Design review of a minibinder against a bacterial anti-sigma factor antagonist

The starting design is a 93-residue minibinder that rests its first two helices against a largely helical face of a bacterial anti-sigma factor antagonist. All structures and binding outcomes here are computed predictions, with no experiment behind them.

Target sequence: MEINKAISNQNVIITLKGRLDTMTAPQLDDEAKSIDFDEVETVTLNLKDLEYISSSGLRVILALYKNLKSKGGNLKIVNVSNTIMELFSMTGMADYLDIKQG

Starting binder sequence: SPGLSRRTLRRVLRTLDAAVAGPATEDAVNTVLFIYELIAFVYPGYAEELSRALAEINGEVAGERDTERRNRRFIRKFSRVLKRAIREIIRAM

The predicted pose of the binder on its target:
Amino acid sequence: MEINKAISNQNVIITLKGRLDTMTAPQLDDEAKSIDFDEVETVTLNLKDLEYISSSGLRVILALYKNLKSKGGNLKIVNVSNTIMELFSMTGMADYLDIKQG
Amino acid sequence: SPGLSRRTLRRVLRTLDAAVAGPATEDAVNTVLFIYELIAFVYPGYAEELSRALAEINGEVAGERDTERRNRRFIRKFSRVLKRAIREIIRAM
Repeated sequence: MEINKAISNQNVIITLKGRLDTMTAPQLDDEAKSIDFDEVETVTLNLKDLEYISSSGLRVILALYKNLKSKGGNLKIVNVSNTIMELFSMTGMADYLDIKQG
Repeated sequence: SPGLSRRTLRRVLRTLDAAVAGPATEDAVNTVLFIYELIAFVYPGYAEELSRALAEINGEVAGERDTERRNRRFIRKFSRVLKRAIREIIRAM
């Protein structure tokens, strides 16, 4: 899985390409833990080129959300495919997160 | 943040039923664990109760050396606990 992290002022954009599964979830977790949450207002997770996400991937995204919220930050998730949106819906995450398709 | 909608809570119940009915894979275990983490976060009054149940169930299945049987027992036992909590949340709405 390819991860690109771009930092500008208080905004971080994390772009994921490929598969977020049990084998690759630790890679995202490491990138998320390197964020200085005291300095960040918004993290945007760009899923445009994400082909697959497992429940292990969802757990990492929820952990990122919790860390941001504990410090007053926000998580946005953008460019979510119909398939990935359905997984967010089935697990309850879609109602709770700021998710945009397209 | 507001809690989960009644429609979403019912969908989560169906997801737990599917995890119980399907293959006892690692992904199914992680689905159940994700639902636990979300419910405990959104409804913090349930967090301690669910955490204790998780620890108890992990202890009960720890002796099971066959991974598939361990996963199946875990999924069945913990999904039952989660469904009870979710039904209580729905009833209180």

On binder helix 2, Phe34 sits among target Leu58, Arg59, Leu62, Thr91 and Met93, and Phe41 lies against target Tyr65, Lys66 and Tyr96. Between them, binder Glu37 forms a salt bridge with target Arg59. Helix 1 follows the target from Ser89 to Asp95. This design is the running best at the outset, and each round is built on, and compared with, the running best at that point.

Round 1. For E37D/F41Y, predicted binding to the target is far lower. Binder Asp37 hydrogen-bonds to target Ser55 in place of the Arg59 salt bridge, and Tyr41 leaves the target's Tyr65, Lys66 and Tyr96 for Arg59. The shorter acid or the added hydroxyl could be responsible.

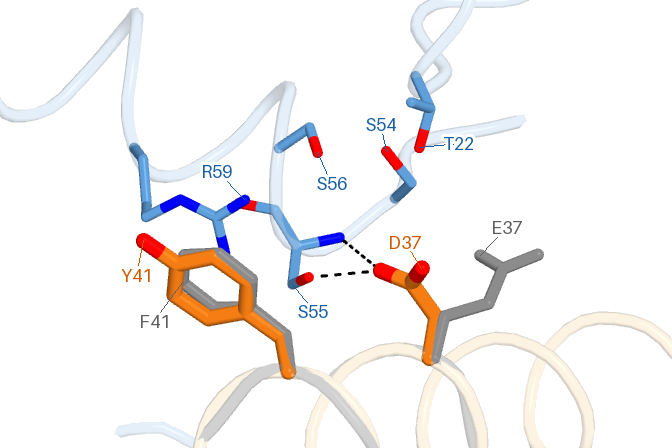
E37D/F41Y near target Ser55 and Arg59, with the old binder overlaid on the new pose, old side chains gray, new ones orange and target residues blue. The close-ups each come from a single predicted structure, whose polar contacts are dashed; the text counts only contacts that most of the models share.

Round 2. Engineered into the running best, the T8N substitution loosens predicted binding. On helix 1, Asn8 keeps threonine's hydrogen bond to target Asp95 but gives up contact with Gly92, and binder Asp27 loses its bond to the target Ser55 backbone. Threonine's branched shape may fit this spot better.

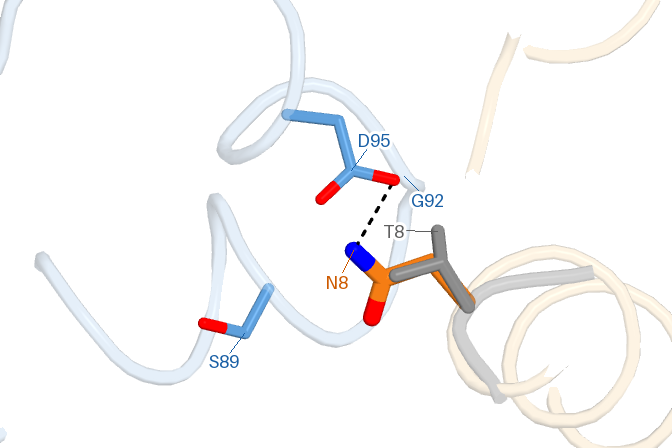
T8N beside target Ser89, Gly92 and Asp95.

Round 3. Checked in silico, S5N/F41P looks like a large downgrade. Binder Ser5 normally hydrogen-bonds to target Asp95, but the variant cannot be placed reliably, so its contacts are unknown. Proline removes the ring at binder position 41 and probably also distorts helix 2.

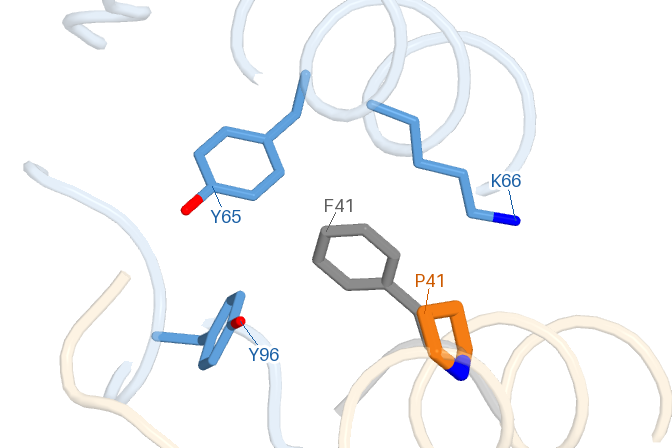
F41P laid onto the earlier pose, with target Tyr65, Lys66 and Tyr96.

Round 4. As for V42W, the design is predicted to bind much worse. Trp42 touches target Tyr96 as valine does, but binder Thr15, Asp27 and Leu38 lose their respective contacts with target Met90, Ser55 and Gly92. Binder Arg11 gains a bond to the target Ser89 backbone, yet the bulky indole seems to unsettle the wider fit.

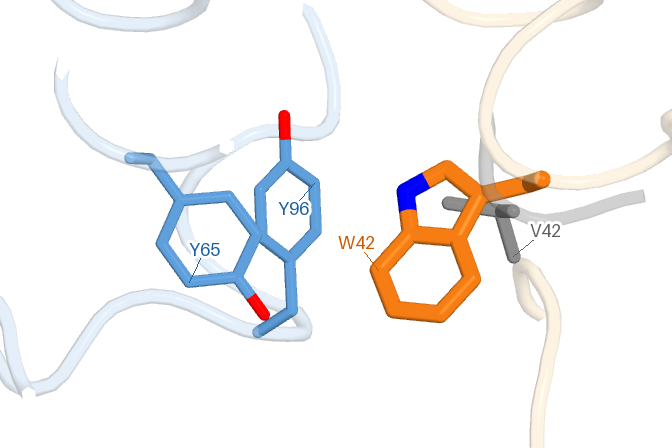
V42W beside target Tyr65 and Tyr96.

Round 5. The predicted call on E26D/F41R is sharply reduced binding. No dependable pose emerges. Binder Glu26 has no lasting target contact, so the likelier cause is the exchange of the Phe41 ring for a positive charge near target Lys66.

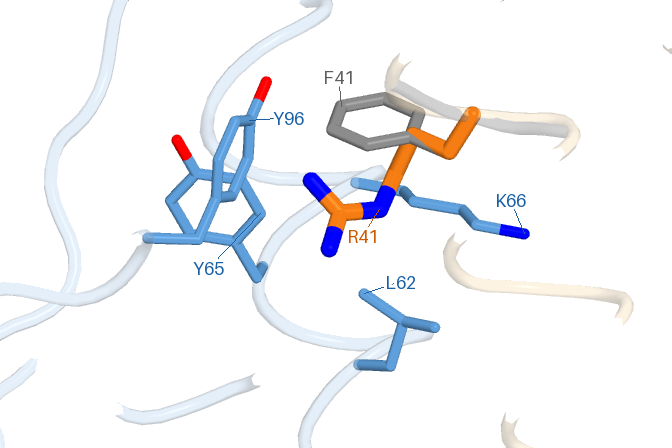
F41R laid onto the earlier pose, with target Leu62, Tyr65, Lys66 and Tyr96.

Round 6. Computed affinity following N30D/F34E turns out far lower. The variant's placement is uncertain. In the running best, Asn30 hydrogen-bonds to target Ser56 and Arg59, and Phe34 fills a mostly nonpolar site where burying a carboxylate would probably be costly.

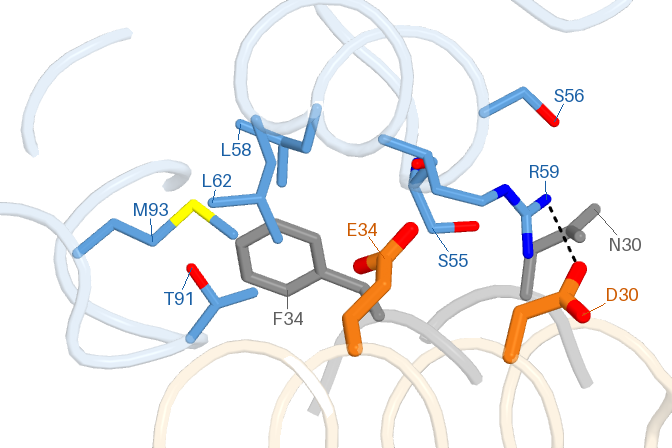
N30D/F34E with target Ser56, Leu58, Arg59, Leu62 and Met93.

Round 7. For F41Y/V42R, modelled binding is much lower. Binder Tyr41 stays against target Tyr65 and Lys66 but loses Tyr96, while Arg42 retains valine's contact with that residue. Tyrosine at 41 also misses Tyr96 in round 1, hinting that its hydroxyl fits poorly, though neither round tests it alone.

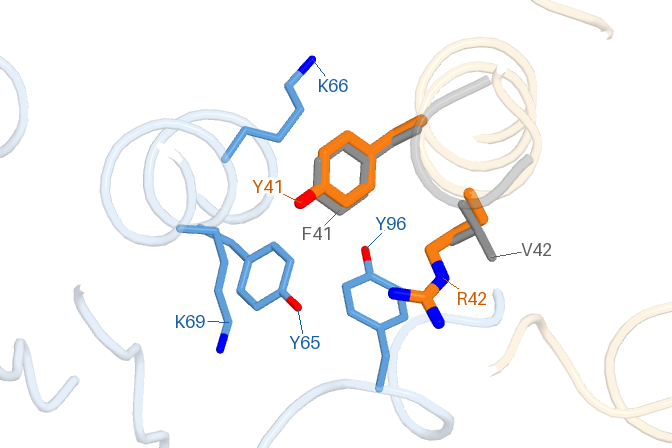
F41Y/V42R with target Tyr65, Lys66, Lys69 and Tyr96.

Round 8. Introduced into the running best, S5K weakens predicted binding. In the binder's opening loop, the Ser5 hydrogen bond to target Asp95 gives way to one from the backbone of Lys5, which also rests against that aspartate. No salt bridge appears, so the long, flexible side chain may offer little in return.

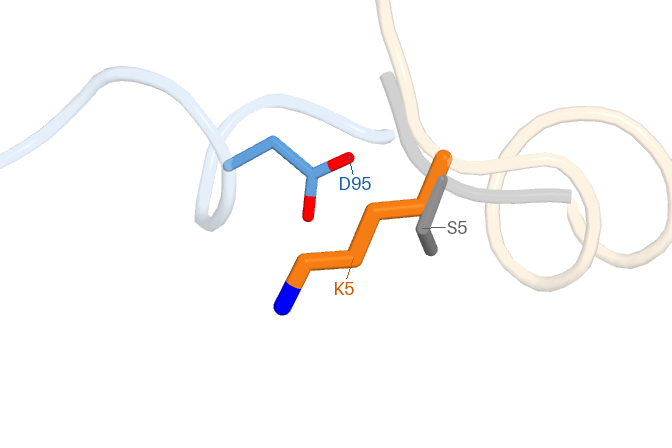
S5K beside target Asp95.

Round 9. In silico, F34Q/R65P looks like a major downgrade. The binder adopts a different pose, with Gln34 out of the phenylalanine's site, touching target Tyr52 and hydrogen-bonding to the Ile53 backbone. A polar amide plausibly suits the old site poorly. Binder loop position 65 has no persistent target contact either way, although proline could affect the fold.

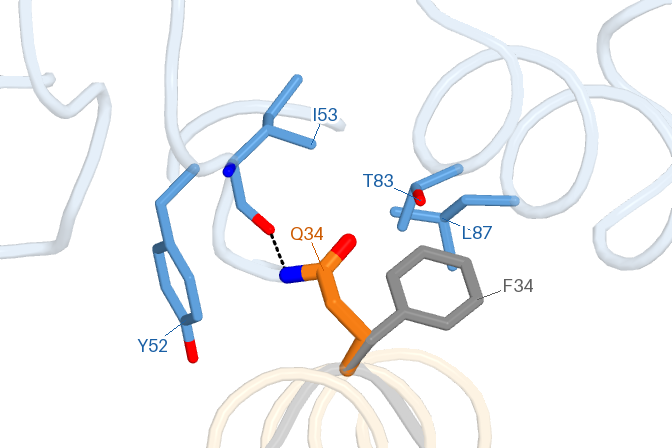
F34Q near target Tyr52, Ile53 and Leu87, with the old binder overlaid on the new pose.

Round 10. With P2W/L33Q, the design ends up binding far worse in the prediction. Binder Trp2 loses proline's glancing touch on target Tyr96, and Gln33 lies against target Arg59 just as leucine does. These small differences do not explain the drop.

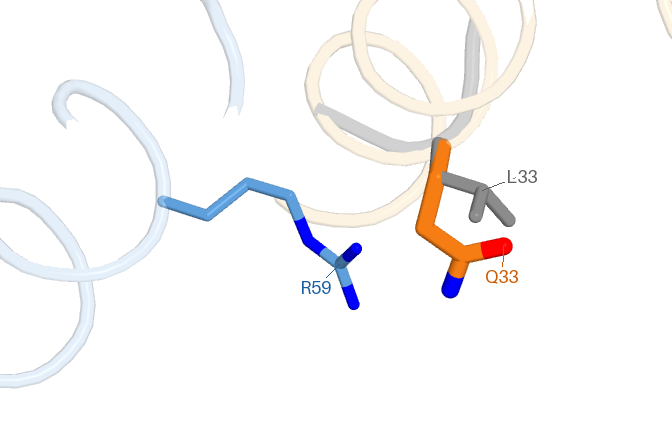
L33Q beside target Arg59.

Round 11. The predicted call on I35L is greatly enhanced binding. Binder Ile35 only grazes target Thr91, and Leu35 makes no consistent contact. Binder Arg11, Thr15 and Asp27 even lose contacts with target Ser89, Met90 and Ser55, so the interface offers no clear explanation. Leucine favors helices more than isoleucine does and may help helix 2 settle. I35L is carried into the running best.

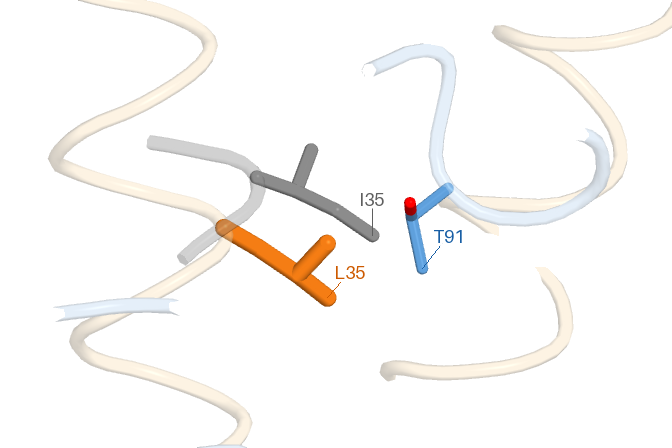
I35L near target Thr91.

Round 12. Predicted affinity following L35I/S51D turns out much lower. Binder Ile35 again brushes target Thr91, and Arg11 and Thr15 recover their contacts with target Ser89 and Met90. Position 51, on helix 3, stays off the interface. The result agrees with a preference for Leu35, though Asp51 may contribute.

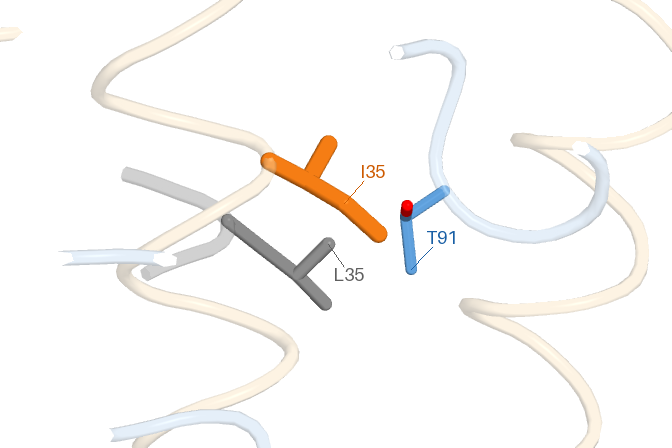
L35I near target Thr91.

Round 13. For E60Q, predicted binding is about steady. Neither glutamate nor glutamine at this helix 3 position engages the target, so the charge appears to matter little. The running best keeps Glu60.

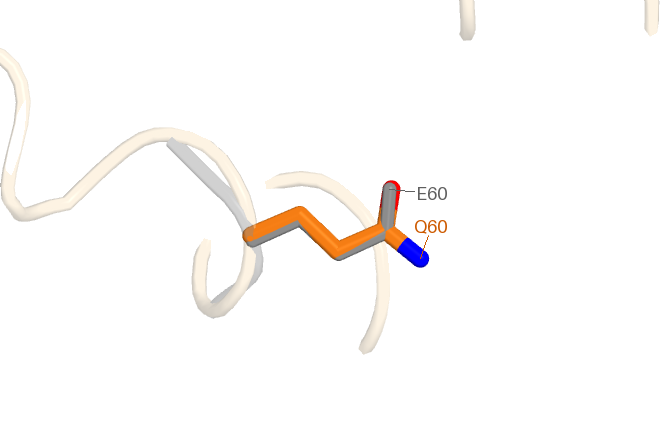
E60Q, with no target residue close enough to draw.

Round 14. Built into the running best, R7A/F34I tightens predicted binding greatly. The pose shifts, and binder Ile34 keeps target Leu58 and Thr91 while trading Arg59, Leu62 and Met93 for Ser54, Ser55 and Leu87. Binder Arg11 gains a salt bridge to target Asp95 and Thr15 regains its bond to the target Met90 backbone, while binder Asn30 releases target Ser56 and Arg59. The smaller, still nonpolar side chain may let both helices seat better. Position 7 makes no regular target contact before or after, but its share cannot be separated. Both substitutions join the running best.

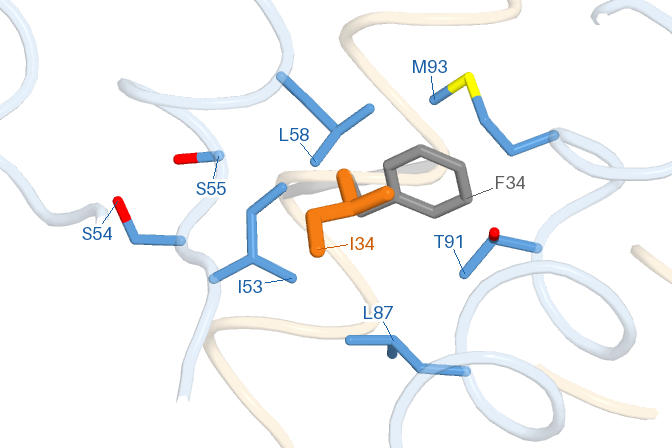
F34I among target Ser54, Ser55, Leu58, Leu87 and Thr91, with the old binder overlaid on the new pose.

Round 15. Checked computationally, I34F/E37D looks like a steep downgrade. The pose shifts again, returning binder Phe34 to target Arg59 and Met93, and helix 1 loses its salt bridge to target Asp95 and its bond to the Met90 backbone. Binder Asp37 still pairs with target Arg59. Since Ala7 remains, this suggests that Ile34 supports the newer pose, though the shorter acid may also cost something.

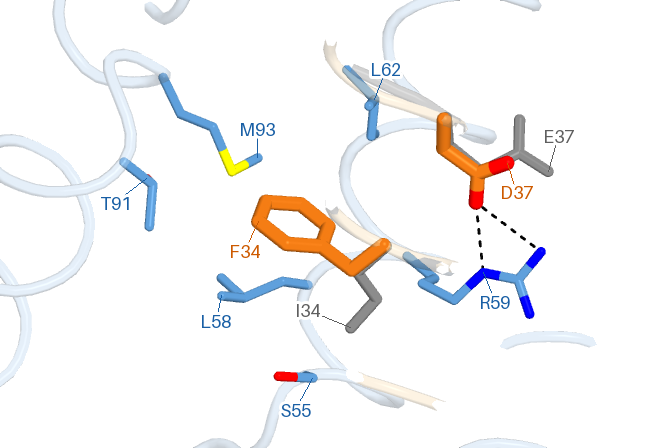
I34F/E37D near target Leu58, Arg59 and Met93, with the old binder overlaid on the new pose.

Round 16. As for V12Y, the design is expected to bind much worse. Binder Tyr12 keeps valine's contact with target Thr91 and adds a hydrogen bond to its backbone, but neighboring Arg11 and Thr15 lose their bonds to the backbone of target Ser89 and Met90. The large ring may prop helix 1 away.

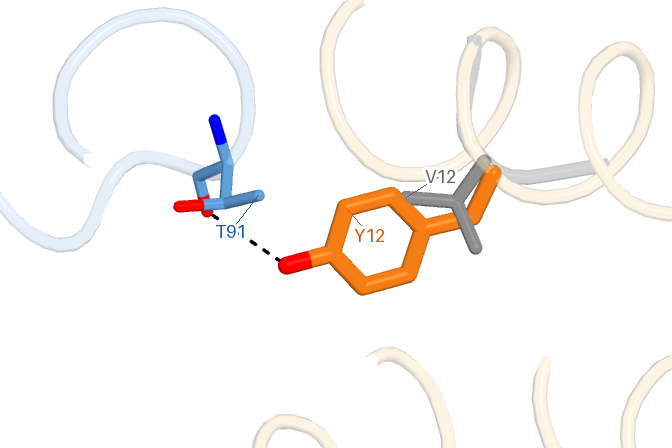
V12Y beside target Thr91, with the old binder overlaid on the new pose.

Round 17. The prediction for L33K/F41K is strongly reduced binding. Where binder Phe41 meets target Leu62, Tyr65, Lys66 and Tyr96, Lys41 merely skims Tyr96. Lys33 gives up only a faint touch on target Ser55, so the missing ring is the likelier cause.

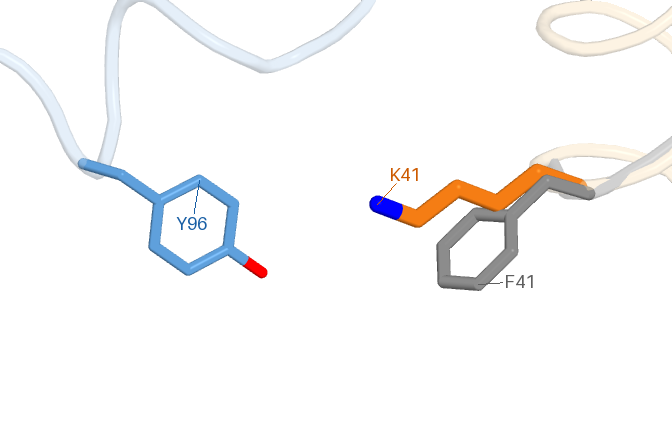
F41K near target Tyr96, with the old binder overlaid on the new pose.

Round 18. Modelled affinity following L38Y turns out far lower. Binder Tyr38 keeps leucine's contacts with target Gly92, Met93 and Tyr96 and adds a hydrogen bond to the Gly92 backbone. However, binder Thr31 parts from target Met90, and Ile34 from target Thr91, suggesting that the extra bulk disturbs the seating of helix 2.

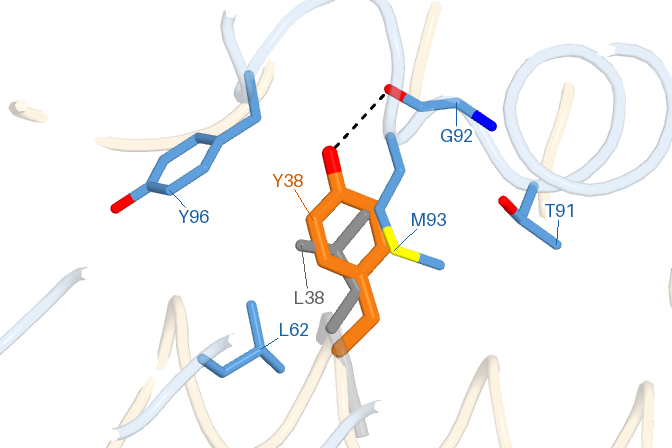
L38Y among target Leu62, Thr91, Gly92, Met93 and Tyr96.

The best design overall is that of round 14, carrying R7A/F34I/I35L. It has a confidently modelled interface and is predicted to bind far better than the start.

Final binder sequence: SPGLSRATLRRVLRTLDAAVAGPATEDAVNTVLILYELIAFVYPGYAEELSRALAEINGEVAGERDTERRNRRFIRKFSRVLKRAIREIIRAM

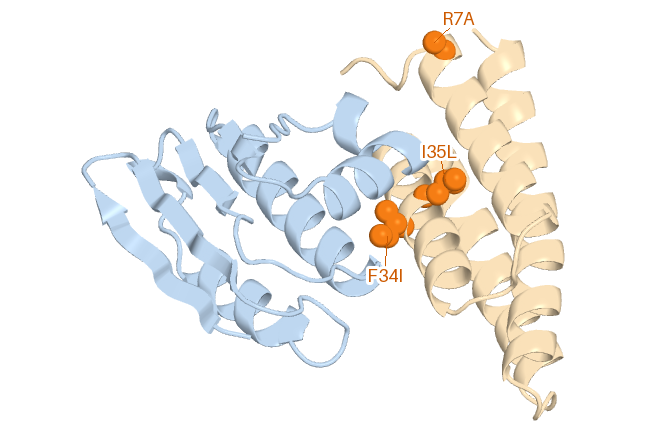
The final complex, with the target pale blue, the binder pale orange and the R7A/F34I/I35L side chains as orange spheres.

The predictions favor a binder with a closely fitted nonpolar face on helix 2. Ile34 sits against target Leu58, Leu87 and Thr91, Leu38 against target Gly92, Met93 and Tyr96, Phe41 across target Leu62, Tyr65, Lys66 and Tyr96, and a compact Val42 beside target Tyr96. Leucine is preferred to isoleucine at binder position 35, which touches target Thr91 in the final pose. That is the only gain traced to a single substitution, and the case for Ile34 and Phe41 rests on paired changes.

Around this face, the favored design pairs binder Glu37 with target Arg59 and binder Arg11 with target Asp95. Binder Thr8 and Thr15 hydrogen-bond to target Asp95 and the Met90 backbone, respectively, and binder Asn30 to target Tyr52 and the nearby backbone. The predictions argue against polar or charged residues at binder positions 34 and 41, proline at 41, Asn at 8, Lys at 5, and large aromatics at 12, 38 and 42, even when these add a hydrogen bond.